# Designing an antibody Fv against a winged helix-turn-helix regulator

The target was a winged helix-turn-helix transcriptional regulator from Halobacteria.

Target sequence: MPGEAEDNGLSDEELDLYGYVSSSKRRVSVVTALKDNPMTPKQVAESADIRLNHVSNVLSELSDEALVTCINPHRKRGRVYRLTEVGDRVSKKVIQNE

Starting Fv, with VH and VL each numbered sequentially: VH: EVQLVESGGGLVQPGGSLRLSCAASGLTFGNSALSWVRQAPGKGLEWVSVFRKVVRNLNADSVKGRFTISRDNSKNTLYLQMNSLRAEDTAVYYCARFGSDPEDNVWGQGTTVTVSS VL: DIQMTQSPSSLSASVGDRVTITCRASQSTDGLLNWYQQKPGKAPKLLIYAMNYPLSGVPSRFSGSGSGTDFTLTISSLQPEDFAIYYCQESKLDTRPTTFGPGTKVDIK

Here is the predicted structure of the unmutated complex.
């Protein structure tokens, strides 16, 4: 059912983040790609079928909201991203309601 | 270059109010989380409040109900409204921007608040 | 509500000495522990991110290590400009409340 929120699985903050992710097909696609494995932006782009520059923008947006983090921030190339604990909880809910 | 400049500090009596400002320059005030961190004389650093775009702002328990963080995007300025001030609120107050890239962390020089009768 | 401790609270050392500062968290930080340097009258400056990643421009004599709840900042050869207070900071994420350690003051003899 579109528009129904499930309060029992997420905090108020996590519900706000759920709405933020769900309002963008690209954000949904990126969190879906990351749900099981950390990935580079290229791997995400291949998995989500999204252009690399769009993936980079989405990863930046998700990082700003603490939904993803970079595992190896020291590297200039080959950076690997994963969902945070909050990102994992939110993304599981987003994926359930697809 | 991003710069943060705090202002609005001063001497105030207990129970009084004061509003701190943090003006940003360098045109990148965007979606980054913005915080106030304070340091009492001779003491360590204490996080006070964070402004967040998507989720609600947070205040430390020590200031909850008394301090309110806000942002005016048209002026590129972050505010901290401090009400019901106490002696223990005496500190240098820093404004800080924490970005997703740690190389983009920026702190202001601080503004001093003294709460004394 | 993570509590942070630092040891020692202060130290004095000579130029060229190896200096080691430790930080302990009351709970695991998942490796998201930062180190800051603060010189008198100035704002803190981030030196090391996520336990062992020095920021650009940080001299190579600064290094971080640790795991779980125990973390170390090392200055391999102390210089006069390293006179400062050093803080560890637990940060689960950039946008969340954070806890700073009480600081370690480094004085040069």
């Amino acid at each position: 059912m579109p528009g129904e929120a499930e309060d029992n699985g997420l905090s108020d903050e996590e519900l706000d983040l759920y709405g933020y992710v769900s309002s963008s097909k690209r954000r949904v696609s990126v969190v879906t790609a990351l749900k099981d494995n950390p990935m580079t932006p290229k791997q995400v782009a291949e998995s989500a079928d999204i252009r690399l520059n769009h993936v980079s923008n989405v990863l930046s947006e998700l990082s700003d909201e603490a939904l993803v983090t970079c595992i190896n921030p020291h590297r200039k190339r080959g950076r690997v991203y994963r969902l945070t604990e909050v990102g994992d909880r939110v993304s599981k809910k987003v994926i359930q309601n697809e | 270059e991003v710069q943060l400049v705090e202002s609005g500090g001063g001497l105030v009596q207990p129970g009084g109010s004061l509003r701190l400002s943090c003006a940003a320059s360098g045109l990148t005030f965007g979606n980054s989380a913005l915080s106030w961190v304070r340091q009492a004389p001779g003491k360590g650093l204490e996080w006070v409040s964070v402004f967040r775009k998507v989720v609600r702002n947070l205040n430390a328990d020590s200031v909850k109900g008394r301090f309110t963080i806000s942002r005016d995007n048209s002026k590129n300025t972050l505010y901290l409204q401090m009400n019901s001030l106490r002696a223990e609120d005496t500190a240098v107050y820093y404004c800080a921007r924490f970005g997703s890239d740690p190389e983009d962390n920026v702190w202001g020089q601080g503004t001093t608040v003294t709460v004394s009768s | 509500d993570i509590q942070m401790t630092q040891s020692p609270s202060s130290l004095s050392a000579s130029v060229g000495d190896r200096v080691t500062i430790t930080c302990r968290a009351s709970q695991s930080t998942d490796g998201l522990l930062n180190w800051y340097q603060q010189k008198p009258g100035k704002a803190p400056k981030l030196l090391i991110y996520a336990m062992n990643y020095p920021l650009s421009g940080v001299p190579s004599r600064f290094s971080g290590s640790g795991s779980g709840t125990d973390f170390t900042l090392t200055i391999s050869s102390l210089q006069p400009e390293d006179f400062a207070i050093y803080y560890c900071q637990e940060s689960k994420l950039d946008t969340r409340p954070t806890t700073f350690g009480p600081g370690t003051k480094v004085d040069i003899k």

Every structure and binding effect described here was computed rather than measured.

## The heavy-chain loops and the target helices

The first candidate, VH K53E/S100D with VL L93F, was predicted to bind far worse than the starting design. VH Lys53 had grazed target Glu65, VH Ser100 had rested against target Ser63, and VL Leu93 had brushed target Ala66. The variant had no reliable pose. Adding acids near an acidic surface may have hurt, but no single substitution could be blamed.

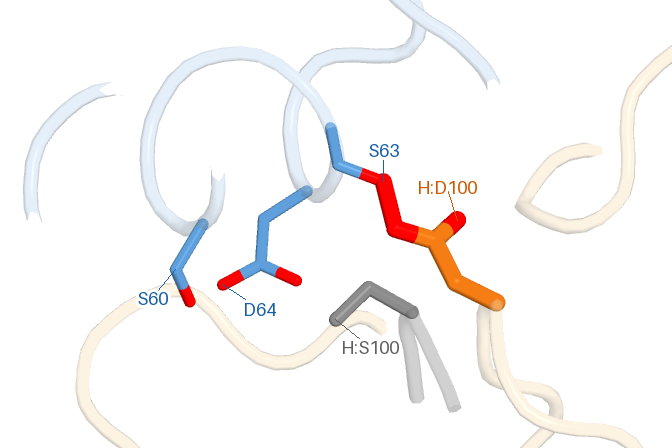
VH S100D near target Ser60, Ser63 and Asp64, with the old side chain gray, the new one orange and target residues blue. The close-ups each come from a single predicted structure, whose polar contacts are dashed; the text follows the consensus of the predictions, so the two can differ.

In simulations, VH R56P with VL L32Y was predicted to bind more favorably, and it became the template, the design on which later substitutions were made. In CDR-H2, Pro56 kept only a faint contact with target Asp16, where arginine had also grazed Asp12 and Glu13. In CDR-L1, Tyr32 just reached target Thr69, which leucine had not. A stiffer loop or the longer reach might have helped.

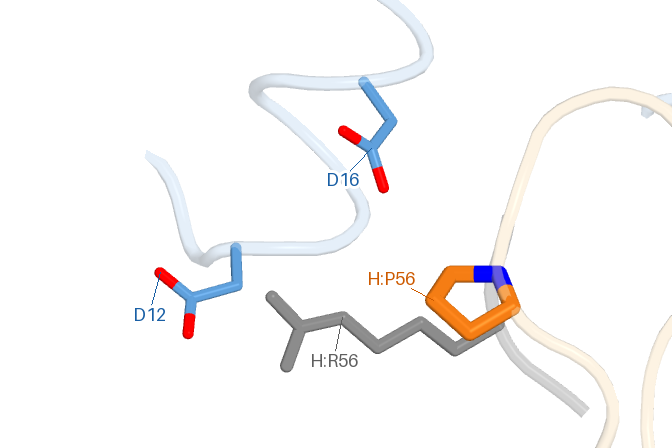
VH R56P beside target Asp12 and Asp16.

A first look at VH V54I/L58A/S100D suggested a large loss of predicted binding. Val54 had nestled among target Asp16, Leu17, Tyr20 and Glu65, while Leu58 and Ser100 had lightly touched target Glu13 and Ser63. No dependable pose emerged. Isoleucine may have crowded the valine's site, though S100D was again a suspect.

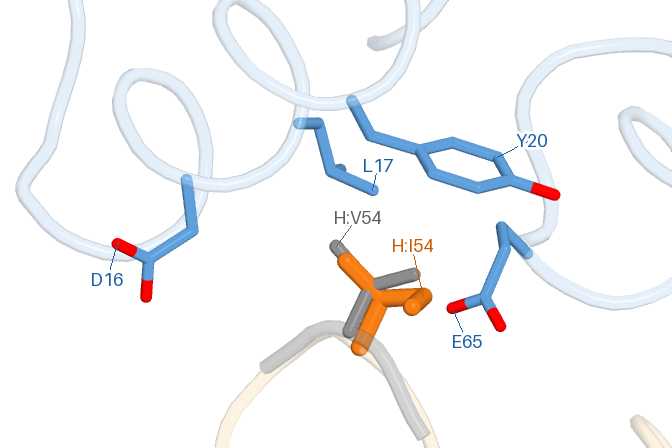
VH V54I among target Asp16, Leu17, Tyr20 and Glu65.

Next came VH S32G/A33R, which improved predicted binding and was carried forward. Neither CDR-H1 position had held a steady contact. Now the Gly32 backbone hydrogen-bonded to target Asp64, neighboring VH Asn31 packed against that residue, and Arg33 skimmed target Asp64, Glu65 and Ala66. Glycine plausibly let the loop approach, while arginine suited the local negative charge.

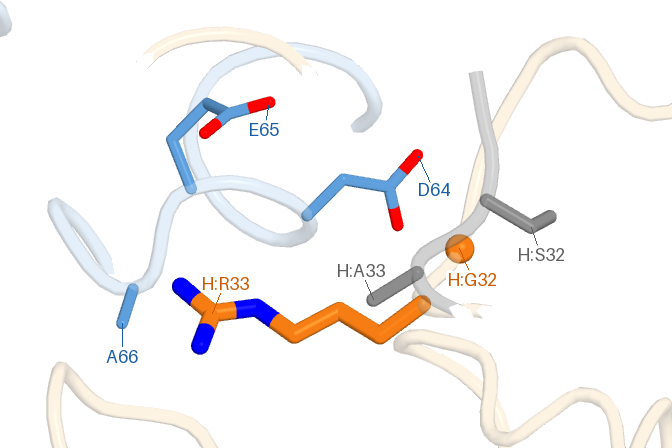
VH S32G/A33R near target Asp64, Glu65 and Ala66.

## CDR-L3 and the first two heavy-chain loops

VH N31S with VL L93V/D94E left the modelled complex about as stable as the template. Serine gave up VH Asn31's hydrogen bond to target Ser60 and its packing on Asp64. VL Val93 settled against target Ala66 and Thr69, more closely than leucine had, and VL Glu94 grazed target Arg82, Thr84 and Glu85. Gains and losses may have cancelled.

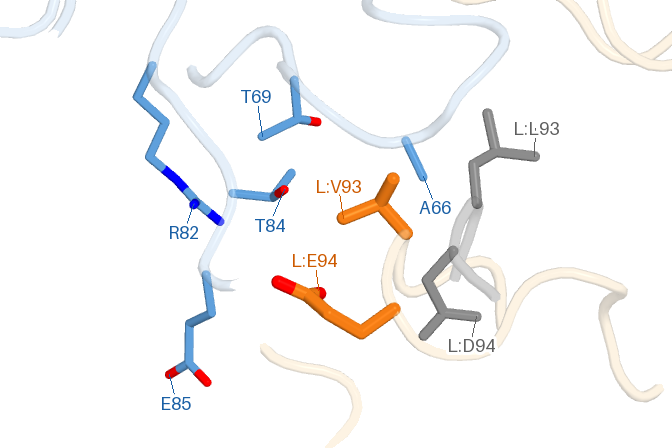
VL L93V/D94E near target Ala66, Thr69, Arg82, Thr84 and Glu85.

VH N31S with just VL D94E was also predicted to bind no differently. VH Ser31 again lacked the hydrogen bond. VL Glu94 packed against target Thr84, whereas aspartate had only brushed Ala66, but this put its charge close to target Glu85, possibly offsetting the new contact.

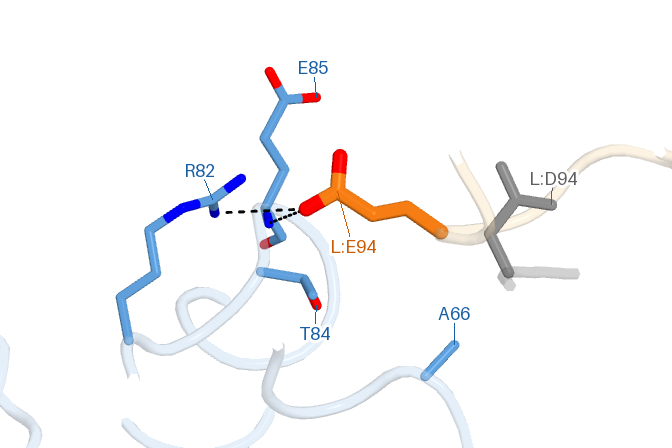
VL D94E near target Ala66, Arg82, Thr84 and Glu85.

Simulations of VH R52E with VL L93I predicted far less favorable binding. VH Arg52 had formed a salt bridge with target Glu13, while VL Leu93 had been marginal. The variant could not be placed with confidence. Turning an attraction into a repulsion was the likelier cause, although it was not tested alone.

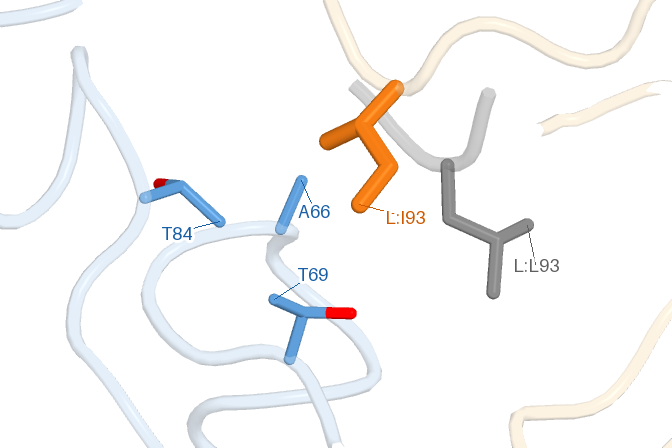
VL L93I, laid onto the earlier design's pose, near target Ala66, Thr69 and Thr84.

On a quick pass, VH N31Y/G32Y seemed to hurt predicted binding. Tyr31 only skimmed target Glu61 and Asp64, losing the hydrogen bond to Ser60, and Tyr32 lost glycine's backbone bond to target Asp64. Two aromatic rings were probably too bulky for such a close approach.

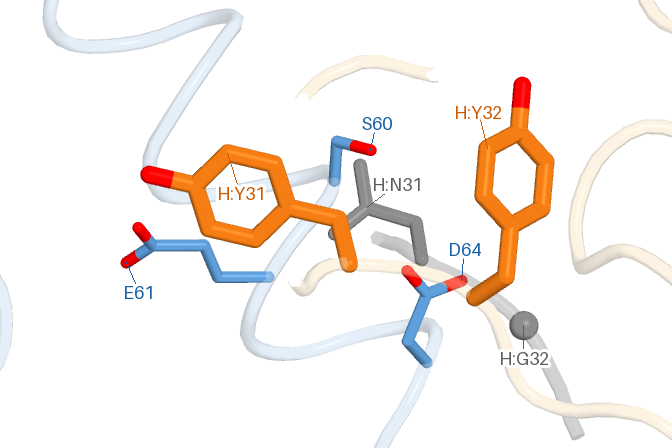
VH N31Y/G32Y near target Ser60, Glu61 and Asp64.

## CDR-H3 and its neighbors

The following candidate, VH G32I/S100G, tended to worsen computed binding. Ile32 lost the backbone bond to target Asp64, and Gly100 had no side chain to rest on target Ser63. New packing against target Pro73 and His74 did not compensate. Both bulky replacements of Gly32 had now broken the same bond, suggesting that this position needed to stay small.

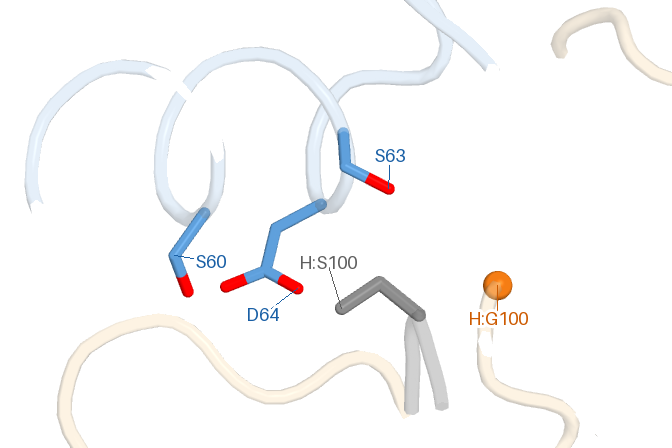
VH S100G near target Ser60, Ser63 and Asp64.

The predicted result of VH S100E with VL L55Q was an essentially unchanged stability. Where serine had packed on target Ser63, VH Glu100 hydrogen-bonded to Ser63, Thr69 and the Cys70 backbone. However, VH Asn31 lost its packing on target Asp64, and VL position 55 made no steady contact either way. The cost of stripping water from a carboxylate may have absorbed the benefit of its new bonds.

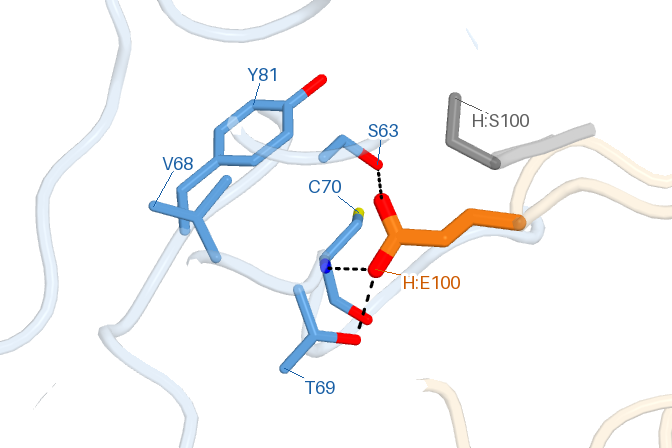
VH S100E, with the old binder laid onto the new pose, near target Ser63, Val68, Thr69, Cys70 and Tyr81.

VL Y32A/L93F was expected to bind about as well as the template. Alanine removed the hydrogen bond that Tyr32 made to target Thr69 in this template, while Phe93 reached beyond leucine to pack on target Ser63 and Ala66. One contact may have replaced the other.

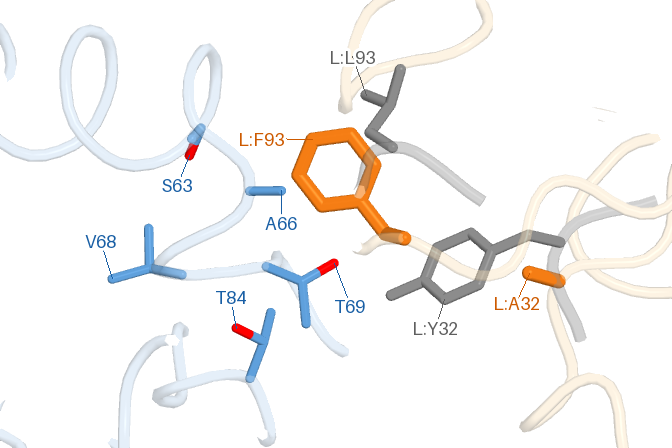
VL Y32A/L93F near target Ser63, Ala66, Val68, Thr69 and Thr84.

For VH N31S/V55R, modelled binding was about as favorable as the template's. Arg55 preserved valine's packing on target Glu13 and Leu17, then added a salt bridge to Glu65 and a hydrogen bond to its backbone. Ser31 again surrendered the bond to target Ser60. Arginine's long stem and charged tip fitted the site, but the pair brought no net gain.

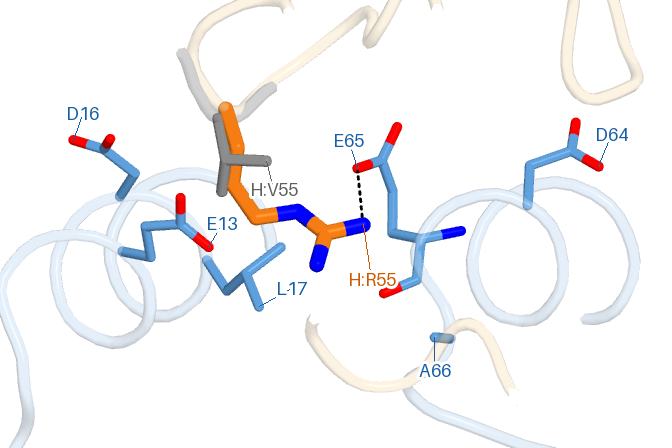
VH V55R near target Glu13, Asp16, Leu17, Asp64, Glu65 and Ala66.

VH S100K with VL Y53T seemed neutral in the calculations. VH Lys100 only grazed target Ser63, and VL Thr53 lost tyrosine's hydrogen bond and packing with target His74. The pose shifted, bringing VL Tyr32 and Ala50 against target Pro73 in place of VL Tyr49, which may have made up the difference.

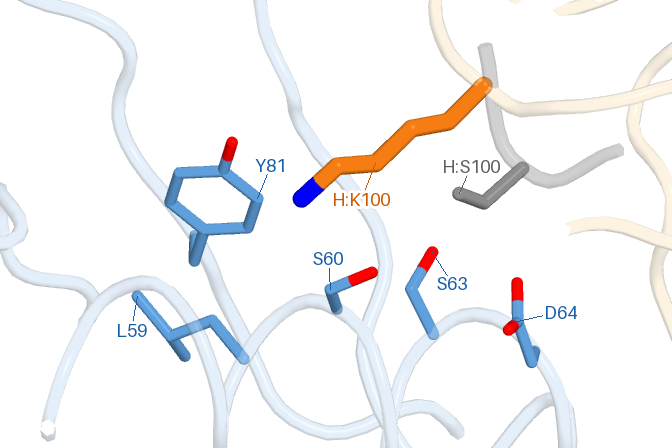
VH S100K near target Leu59, Ser60, Ser63, Asp64 and Tyr81.

## The acidic patch at target Asp64 and Glu65

Then came VH N31S/V55R/G99R, which improved predicted binding and became the template. Ser31 and Arg55 behaved much as before. In CDR-H3, Gly99 had made no steady contact, but Arg99 packed against target Asp64, formed a salt bridge with it and hydrogen-bonded to target Ser60, taking over the partners of Asn31. Since N31S/V55R alone had been neutral, G99R accounted for the gain in this background.

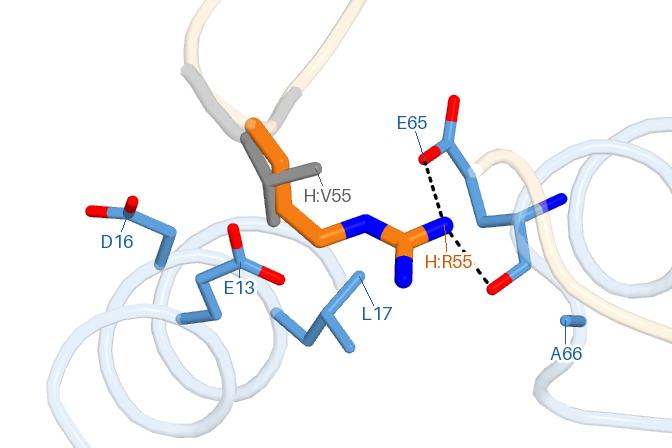
VH V55R near target Glu13, Asp16, Leu17, Glu65 and Ala66.

VH S100D with VL M51A left the computed stability roughly unchanged. In the new template, VH Ser100 hydrogen-bonded to target Asp64 through both backbone and side chain. Aspartate bonded to target Ser63 instead, and VH Arg99 lost its salt bridge. VL position 51 stayed out of contact. The contacts did not explain why these losses cost so little.

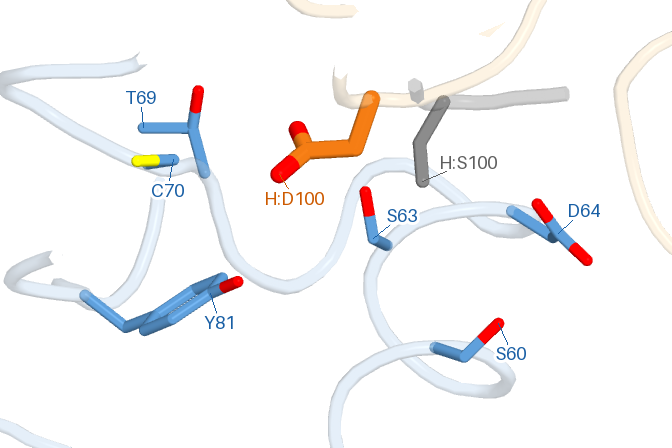
VH S100D near target Ser60, Ser63, Asp64, Thr69, Cys70 and Tyr81.

VH S100D with VL L93V was likewise predicted to make little difference. VH Asp100 again traded target Asp64 for Ser63, and VH Arg99 lost its hold on both Ser60 and Asp64. Packing by VL Val93 on target Ala66 and VH Asp101 on target Arg79 may have compensated. Aspartate at position 100 was therefore tolerated here, so its part in the earlier collapses remained uncertain.

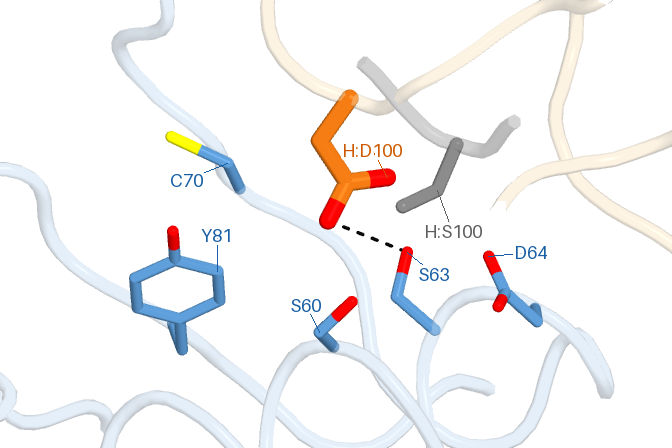
VH S100D near target Ser60, Ser63, Asp64, Cys70 and Tyr81.

Computed binding of VH R55H with VL L93G was far less favorable than the template's. VH His55 still packed on target Glu13 and Leu17 and gained a hydrogen bond to Asp16, but lost both links to Glu65. VL Gly93 lost leucine's light touch on target Ala66. Histidine's shorter, mostly uncharged side chain could have been responsible, as could a floppier CDR-L3.

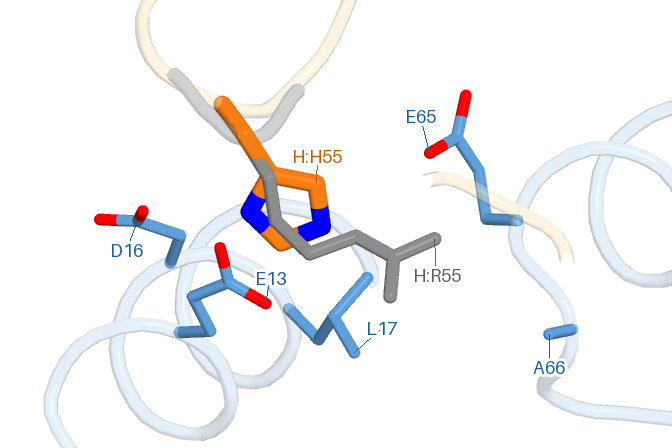
VH R55H near target Glu13, Asp16, Leu17, Glu65 and Ala66.

## What this target wants from a binder

The best design carried VH N31S/S32G/A33R/V55R/R56P/G99R and VL L32Y. It was predicted to bind far better than the starting Fv, with a confidently modelled interface.

Final sequence: VH: EVQLVESGGGLVQPGGSLRLSCAASGLTFGSGRLSWVRQAPGKGLEWVSVFRKVRPNLNADSVKGRFTISRDNSKNTLYLQMNSLRAEDTAVYYCARFRSDPEDNVWGQGTTVTVSS VL: DIQMTQSPSSLSASVGDRVTITCRASQSTDGYLNWYQQKPGKAPKLLIYAMNYPLSGVPSRFSGSGSGTDFTLTISSLQPEDFAIYYCQESKLDTRPTTFGPGTKVDIK

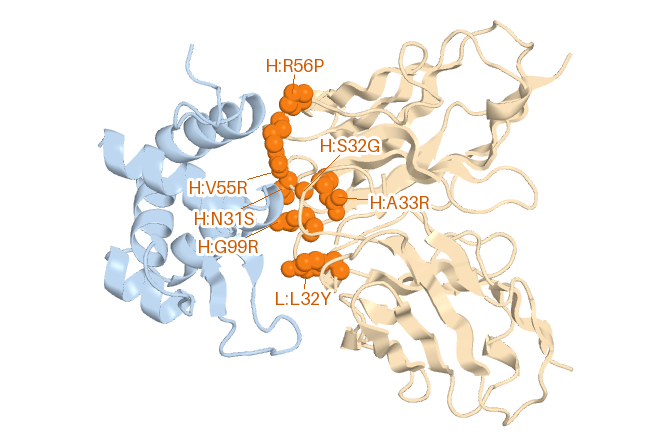
The final complex, with the target pale blue, the binder pale orange and side chains that differ from the start as orange spheres.

The predictions favored arginines that reach the target's helical acids: VH Arg52 for Glu13, VH Arg55 for Glu65 and VH Arg99 for Asp64. They also favored glycine at VH 32, whose backbone met target Asp64, and a compact hydrophobic residue at VH 54, against target Leu17 and Tyr20. Serine at VH 100 fitted target Ser63 and Asp64, although charged replacements were sometimes tolerated.

At the target's loops, VH Asp101 paired with Arg79, VL Tyr49 lay against Pro73, and VL Tyr53 covered Pro73 and His74. VL position 93 accepted leucine, valine or phenylalanine.

The models argued against bulk at VH 32, an acid at VH 52 and shortening VH Arg55, with the caveat that each was tested alongside another substitution. Extra contacts often brought no predicted gain when existing ones were lost elsewhere.